Engineer: The target is a phosphoserine phosphatase from Actinomycetota. The site is a mostly helical patch with an adjoining loop, and the binder is a 122-residue nanobody.

Target sequence: MLVEGADLDKLQASVMDVAAQEEIDVAIQPHDLSRRSSRLVVLDVDSTLIRNEVIDLLGAEAGHRDAVAYLTERAMLGEIDYVDALKERVALLKGAKEDIIERAISKMILTAGGRTFIRTLKRLGYKVAIISGGFAPFTDHLARELDLDHAYSNTLQVVDGVLTGEVEGEIIDADRKATLLEDIALREGIPLEQTVAIGDGANDLPMLKKAGLGIAFNAKPALREAADTALNVPYLDAILFMLGVSREEVEAADALDTNFQ

Starting nanobody: QVQLQESGGGLVQAGGSLRLSCAVSGSFRSILIMDWYRQAPGKQRELVASLLSTGNALYADSVKGRFTITRDNAKNTVYLQMNSLKPEDTAVYYCHALLRPRDSDDRGQDYWGQGTQVTVSS

Predicted starting complex, target first:
Amino acid sequence: MLVEGADLDKLQASVMDVAAQEEIDVAIQPHDLSRRSSRLVVLDVDSTLIRNEVIDLLGAEAGHRDAVAYLTERAMLGEIDYVDALKERVALLKGAKEDIIERAISKMILTAGGRTFIRTLKRLGYKVAIISGGFAPFTDHLARELDLDHAYSNTLQVVDGVLTGEVEGEIIDADRKATLLEDIALREGIPLEQTVAIGDGANDLPMLKKAGLGIAFNAKPALREAADTALNVPYLDAILFMLGVSREEVEAADALDTNFQ
Amino acid sequence: QVQLQESGGGLVQAGGSLRLSCAVSGSFRSILIMDWYRQAPGKQRELVASLLSTGNALYADSVKGRFTITRDNAKNTVYLQMNSLKPEDTAVYYCHALLRPRDSDDRGQDYWGQGTQVTVSS
């Protein structure tokens, strides 16, 4: 299944053109004007908006890289309960000074096209939210950097500048992500049919099913099979064309950014 | 060199119990995680239970409430107490450790035992 460079470029361009054309045609038919002003996009963070797993970044800074990464992989494969695995990975951080958090934040890497994706959506009138099984300092950083409308995540307990190895409050598991998506949609006055959810892991499946459109992005095979659609490409902003946003609209949104800076 | 040796397997009737042991020997600096995996004929190897250095344990859903993993730190031995055994538990059980060997770099490495057969008759 090898495709040479010229053939790959042509194939990619053709798929994007057809997808954008077909989405635009479907969107135009009924009540098109009201649909654009009411849309919400909700993203997972780890391995979706960023290339990293936040808990693994924390584990590395705390000197527990190998044990945390091992448990992360087991949880992502569904071999152990997600909530139990989260608690145990956080327990390994007990005794670490809180400055590991800022060092871990500095090592987050945005997924390619992520900034363009969110900027374009916001210019087109979408509300954009993140719901993460990670931690508030990371999601707060992303929300400020990307001007997100909503951000939800877990809270690491810190006492006297030291991580206690505990998570505060209710843990955001797969079902909670779906509930939060529904709550955000209600608060924004957006019907669920007009929501999009994007994720990569098994803990996103209930949220993807709750949304009007669930997109598996570079996802494990099981999630790709269960999602409404899947995308395996290196660029997050490729999703814009699956939403019916034309190349002209993306370029126009980019031009407006330049004028408003 | 690091070695893992399982023992305690055998034939047992459904509803019965077995206790597996795994001893870690050799030269190593620290044990990060000790696990039990199992593999039934024609199936992929699957995680059964994990024991972290914190003393906390994680279990596959299929064995929760029936299996208990524990550790004797002084002997570097992990145990799997298996109660209420079912024919579906029939498999070769493998001990696994993620540990830092003394004669290697600072990264954790995977070590596996030879396996011990558990057969649960109906």

How do they meet?

Analyst: Every structure and binding verdict here comes from computation rather than experiment. Numbering is sequential along each chain, not by an antibody scheme.

The binder surrounds target Tyr70: Ile33, Asp35, His96 and Leu98 pack against it, and Asp35 and Tyr37 hydrogen-bond to it. In CDR2, Leu52, Asn56 and Leu58 gather around target Glu88. In CDR3, Arg107 and Gly108 engage target Asp66.

Engineer: What do L52Y, N56Y and L98N do together?

Analyst: The variant is a far poorer predicted binder than the start, our first reference. Originally, binder Leu52 lies against target Leu71 and Glu88, Asn56 hydrogen-bonds to that glutamate, and Leu98 touches target Asp66 and Tyr70. The variant has no reliable placement. The tyrosines may crowd the helices, but no single mutation can be blamed.

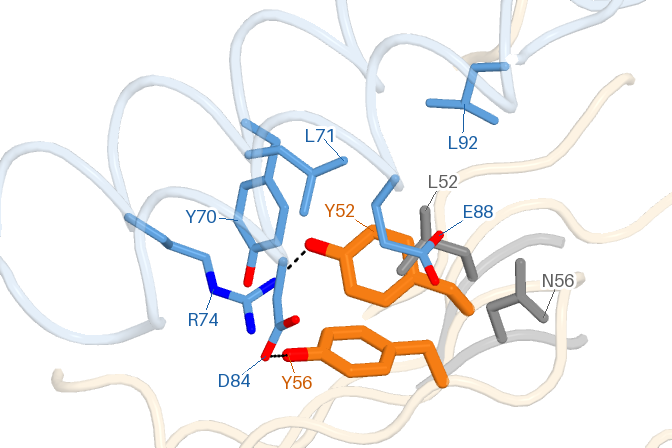
L52Y and N56Y near target Leu71, Glu88 and Leu92, with old side chains gray, new ones orange and target residues blue. Throughout, dashed lines are the polar contacts of just the one model drawn; the discussion ignores those that don't recur across predictions.

Engineer: And I33L with L52W?

Analyst: That pair is strongly disfavored by the calculation. Ile33, in CDR1, normally fits against target Ala67, Tyr70 and Leu71. Leucine changes its branching while tryptophan adds bulk at 52, and no dependable complex emerges. Staying hydrophobic is apparently not enough.

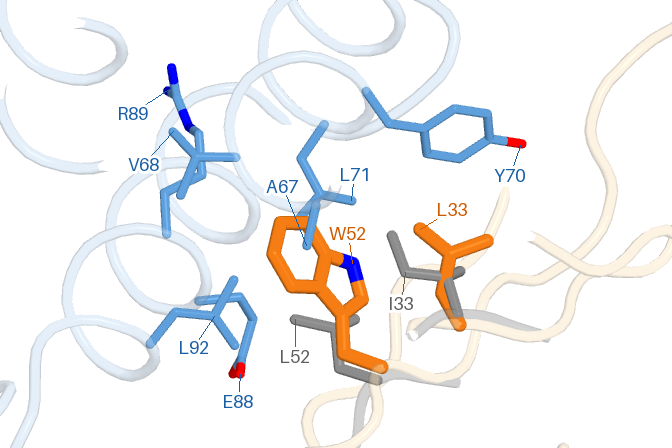
I33L and L52W beside target Ala67, Tyr70, Leu71 and Glu88.

Engineer: What about D35L, L52G and R107D?

Analyst: They are expected to hurt badly. Leucine cannot make Asp35's hydrogen bond, glycine removes Leu52's packing surface, and aspartate puts a negative charge where Arg107 forms a salt bridge with target Asp66. Any of these could matter, and the new contacts are uncertain.

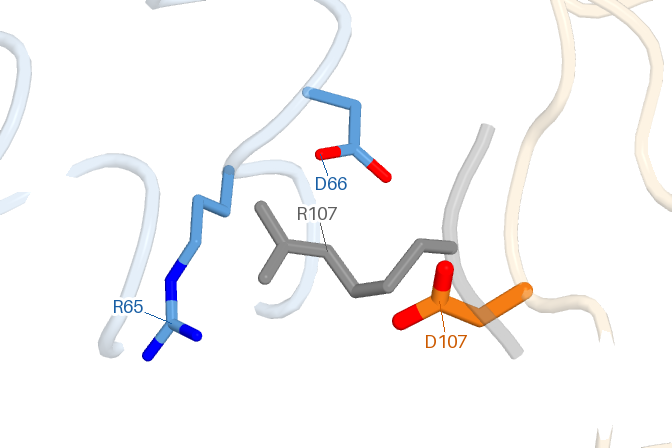
R107D beside target Arg65 and Asp66.

Engineer: How do A57T, S104D and D110H fare?

Analyst: This variant outperforms the start in silico and becomes the reference. In CDR3, Asp110 only grazes target Tyr70, whereas His110 packs against it, plausibly because a ring suits an aromatic neighbor. Binder Arg100 also gains a hydrogen bond to the backbone of target Gly63. Positions 57 and 104 make no steady contact before or after, so His110 is the likeliest contributor, though it is not isolated.

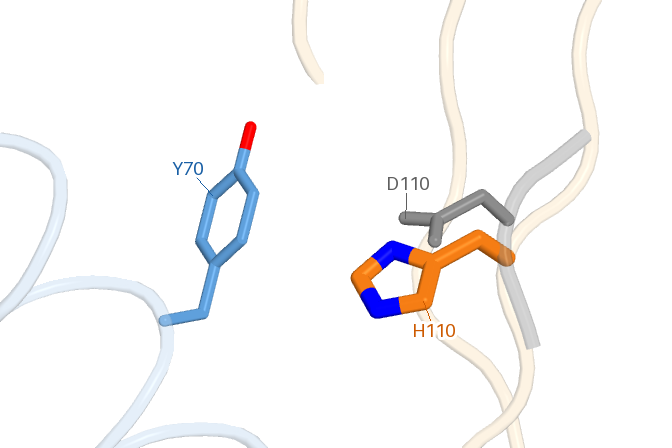
D110H beside target Tyr70.

Engineer: On that reference, what do L58E, H96I and R107Y give?

Analyst: A much poorer predicted binder, with no trustworthy pose. Binder Leu58 rests on target Ile80, Asp84 and Glu88, where glutamate would probably be repelled. The other mutations replace the His96 ring at target Tyr70 and the arginine now lying against target Arg65, so the cause may be shared.

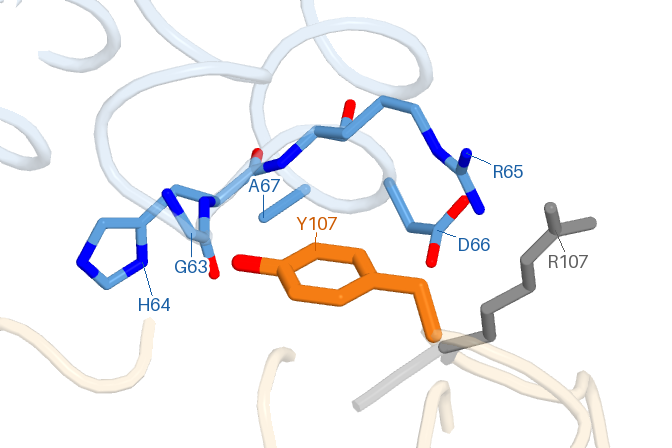
R107Y near target Gly63, Arg65 and Asp66.

Engineer: And I33V, L58R and G108F?

Analyst: These are heavily disfavored by the calculation, which cannot settle on a complex. Valine shortens the side chain facing target Ala67, Tyr70 and Leu71. Arginine at 58 might suit the nearby acids yet fit poorly against target Ile80. Phenylalanine may crowd the spot where Gly108's backbone bonds to target Asp66.

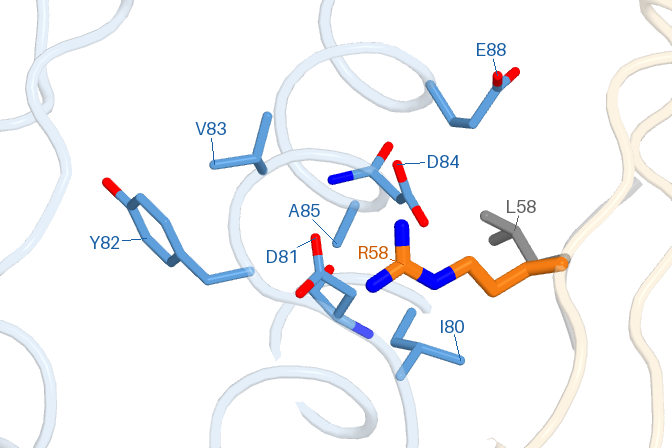
L58R near target Ile80, Asp84 and Glu88.

Engineer: What happens with D103E, D106E and G108A?

Analyst: Predicted binding is about the same, so the reference stays. Binder Ala108 keeps the backbone hydrogen bond to target Asp66 and adds packing there, without a net benefit in this combination. Position 106 still only brushes that aspartate, and 103 still has no steady contact.

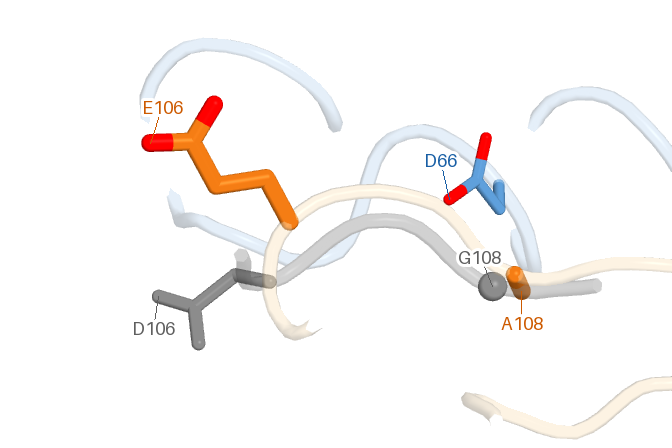
G108A and D106E beside target Asp66.

Engineer: What about L99M with D106S?

Analyst: The variant is level with the reference in silico and is not kept. Neither residue at binder position 99 holds a contact, and Ser106 gives up a marginal touch on target Asp66. Binder Arg107 regains its salt bridge to that aspartate, with no overall gain.

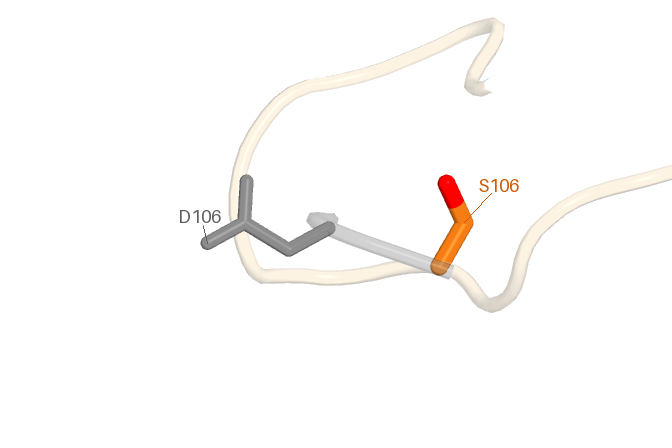
D106S, with no target residue near enough to be drawn.

Engineer: What does L52W do alone?

Analyst: The variant is expected to be a far weaker binder. Leucine's fit against target Leu71 and Glu88 gives way to no reliable pose, suggesting that the indole is too large. This mutation could account for the earlier result with I33L, leaving the effect of I33L unknown.

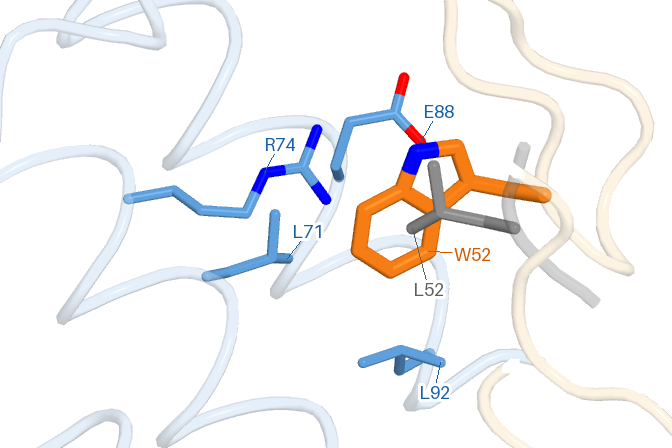
L52W among target Leu71, Arg74, Glu88 and Leu92.

Engineer: And M34L with G108A?

Analyst: The pair is favored by the calculation, and both join the reference. Binder Ala108 again adds packing on target Asp66 to its backbone bond, and Arg107 recovers the salt bridge. Meanwhile, binder Leu98 loses its contact with that aspartate, and Arg100 its bond to target Gly63.

Position 34, in CDR1, has no steady contact either way. Since the earlier G108A variant brings no gain, Leu34 may help indirectly, perhaps by adjusting its neighbors Ile33 and Asp35. The contacts don't settle it.

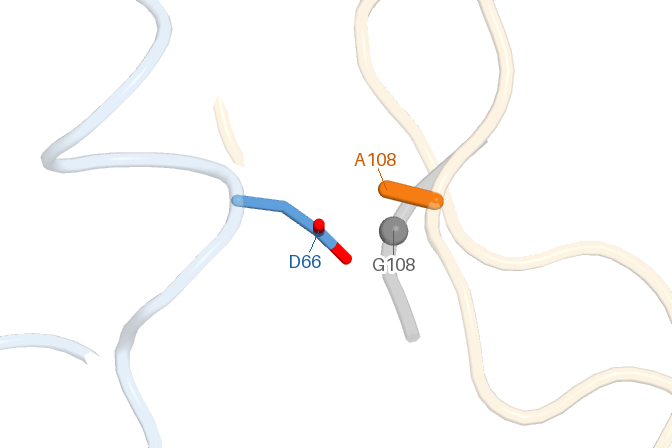
G108A beside target Asp66.

Engineer: How about L98Y, D106E and R107S?

Analyst: That variant underperforms by a wide margin in silico, and its placement is uncertain. Serine cannot reproduce Arg107's salt bridge to target Asp66, and tyrosine may be too bulky where Leu98 meets target Tyr70. D106E, at the fringe and already seen in a neutral variant, is less suspect.

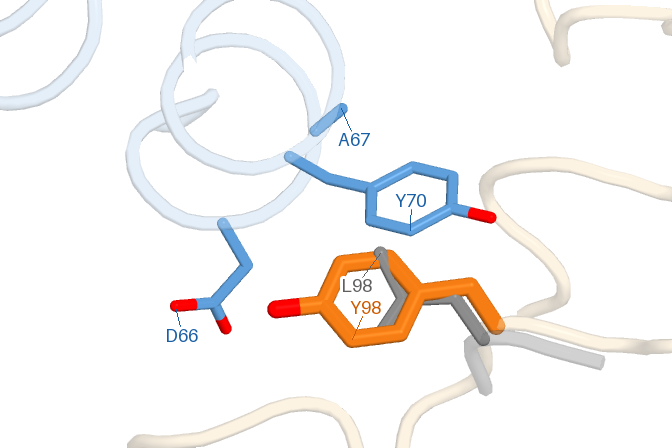
L98Y near target Asp66, Ala67 and Tyr70.

Engineer: What about D35V by itself?

Analyst: It is expected to hurt severely. Binder Asp35 both packs against target Tyr70 and hydrogen-bonds to it. Valine's side chain offers no partner for the tyrosine hydroxyl, which may be why no convincing complex appears.

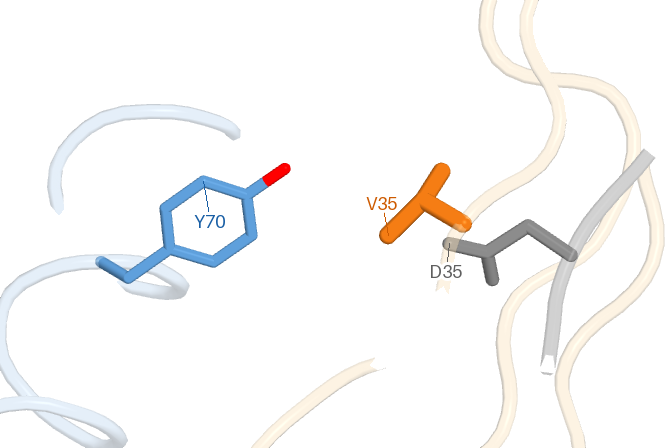
D35V beside target Tyr70.

Engineer: And D35S, R100I and R107W?

Analyst: This is a far poorer predicted binder. Binder Ser35 keeps the hydrogen bond to target Tyr70 but loses the packing. Trp107 leans on target Arg65, removing a like-charge pairing but also the salt bridge and packing with target Asp66. Ile100 drops a faint touch on target Gly63. A hydrogen bond at 35 evidently cannot carry this combination.

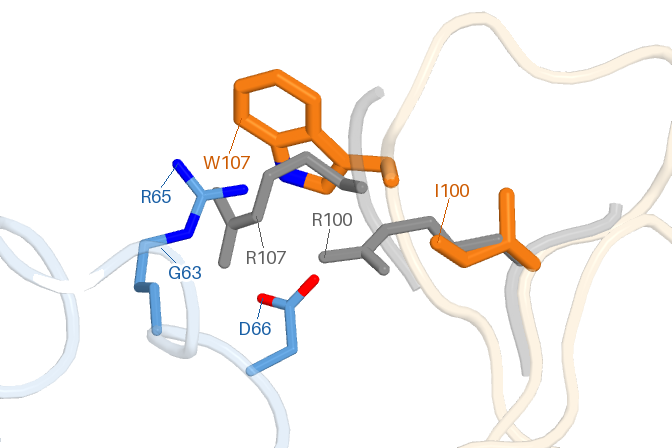
R107W and R100I near target Gly63, Arg65 and Asp66.

Engineer: What does N56G do?

Analyst: The variant is expected to be a stronger binder and becomes the reference. Asn56's hydrogen bond and packing with target Glu88 dwindle to a glancing contact. However, binder Leu52 and Thr54 now reach target Leu92, and binder Leu58 reaches target Leu71. Glycine probably lets CDR2 settle closer, trading a polar contact for nonpolar packing.

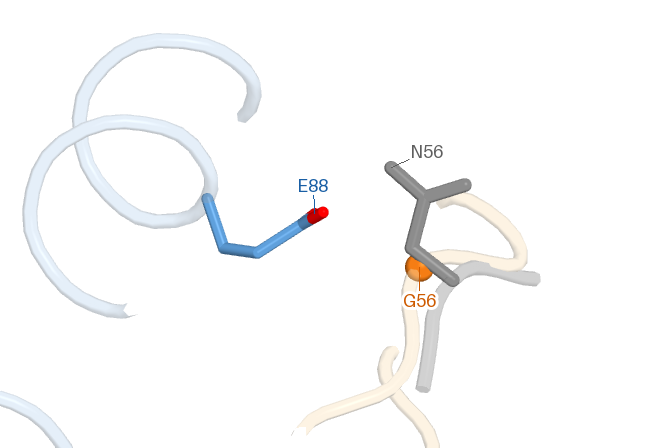
N56G beside target Glu88.

Engineer: Which design is best overall?

Analyst: That one, carrying M34L, N56G, A57T, S104D, G108A and D110H. It is a far better predicted binder than the start, with a confidently modelled interface.

Final sequence: QVQLQESGGGLVQAGGSLRLSCAVSGSFRSILILDWYRQAPGKQRELVASLLSTGGTLYADSVKGRFTITRDNAKNTVYLQMNSLKPEDTAVYYCHALLRPRDDDDRAQHYWGQGTQVTVSS

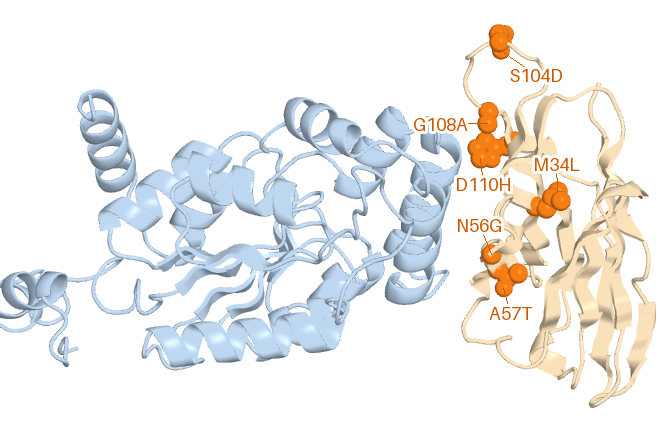
The final complex, with the target pale blue, the binder pale orange and side chains that differ from the start as orange spheres.

Engineer: So what does this target want from a binder?

Analyst: The predictions favor enclosing target Tyr70, with hydrogen bonds from binder Asp35 and Tyr37 and packing from Ile33, His96, Leu98 and His110. In CDR2, they favor leucines at 52 and 58 and glycine at 56, with the loop covering target Leu71, Ile80, Glu88 and Leu92. At target Asp66, they favor arginine at binder position 107 and a small residue at 108, though neither is tested alone. The framework also takes part, with Leu47 against target Arg74 and Glu79, and Lys64 forming a salt bridge with target Asp84.

The clearest things to avoid, by these predictions, are tryptophan at 52 and valine at 35. Charges at 58, bulk at 108 and replacements of Leu98 or Arg107 also look unfavorable, but that evidence comes only from combined mutations.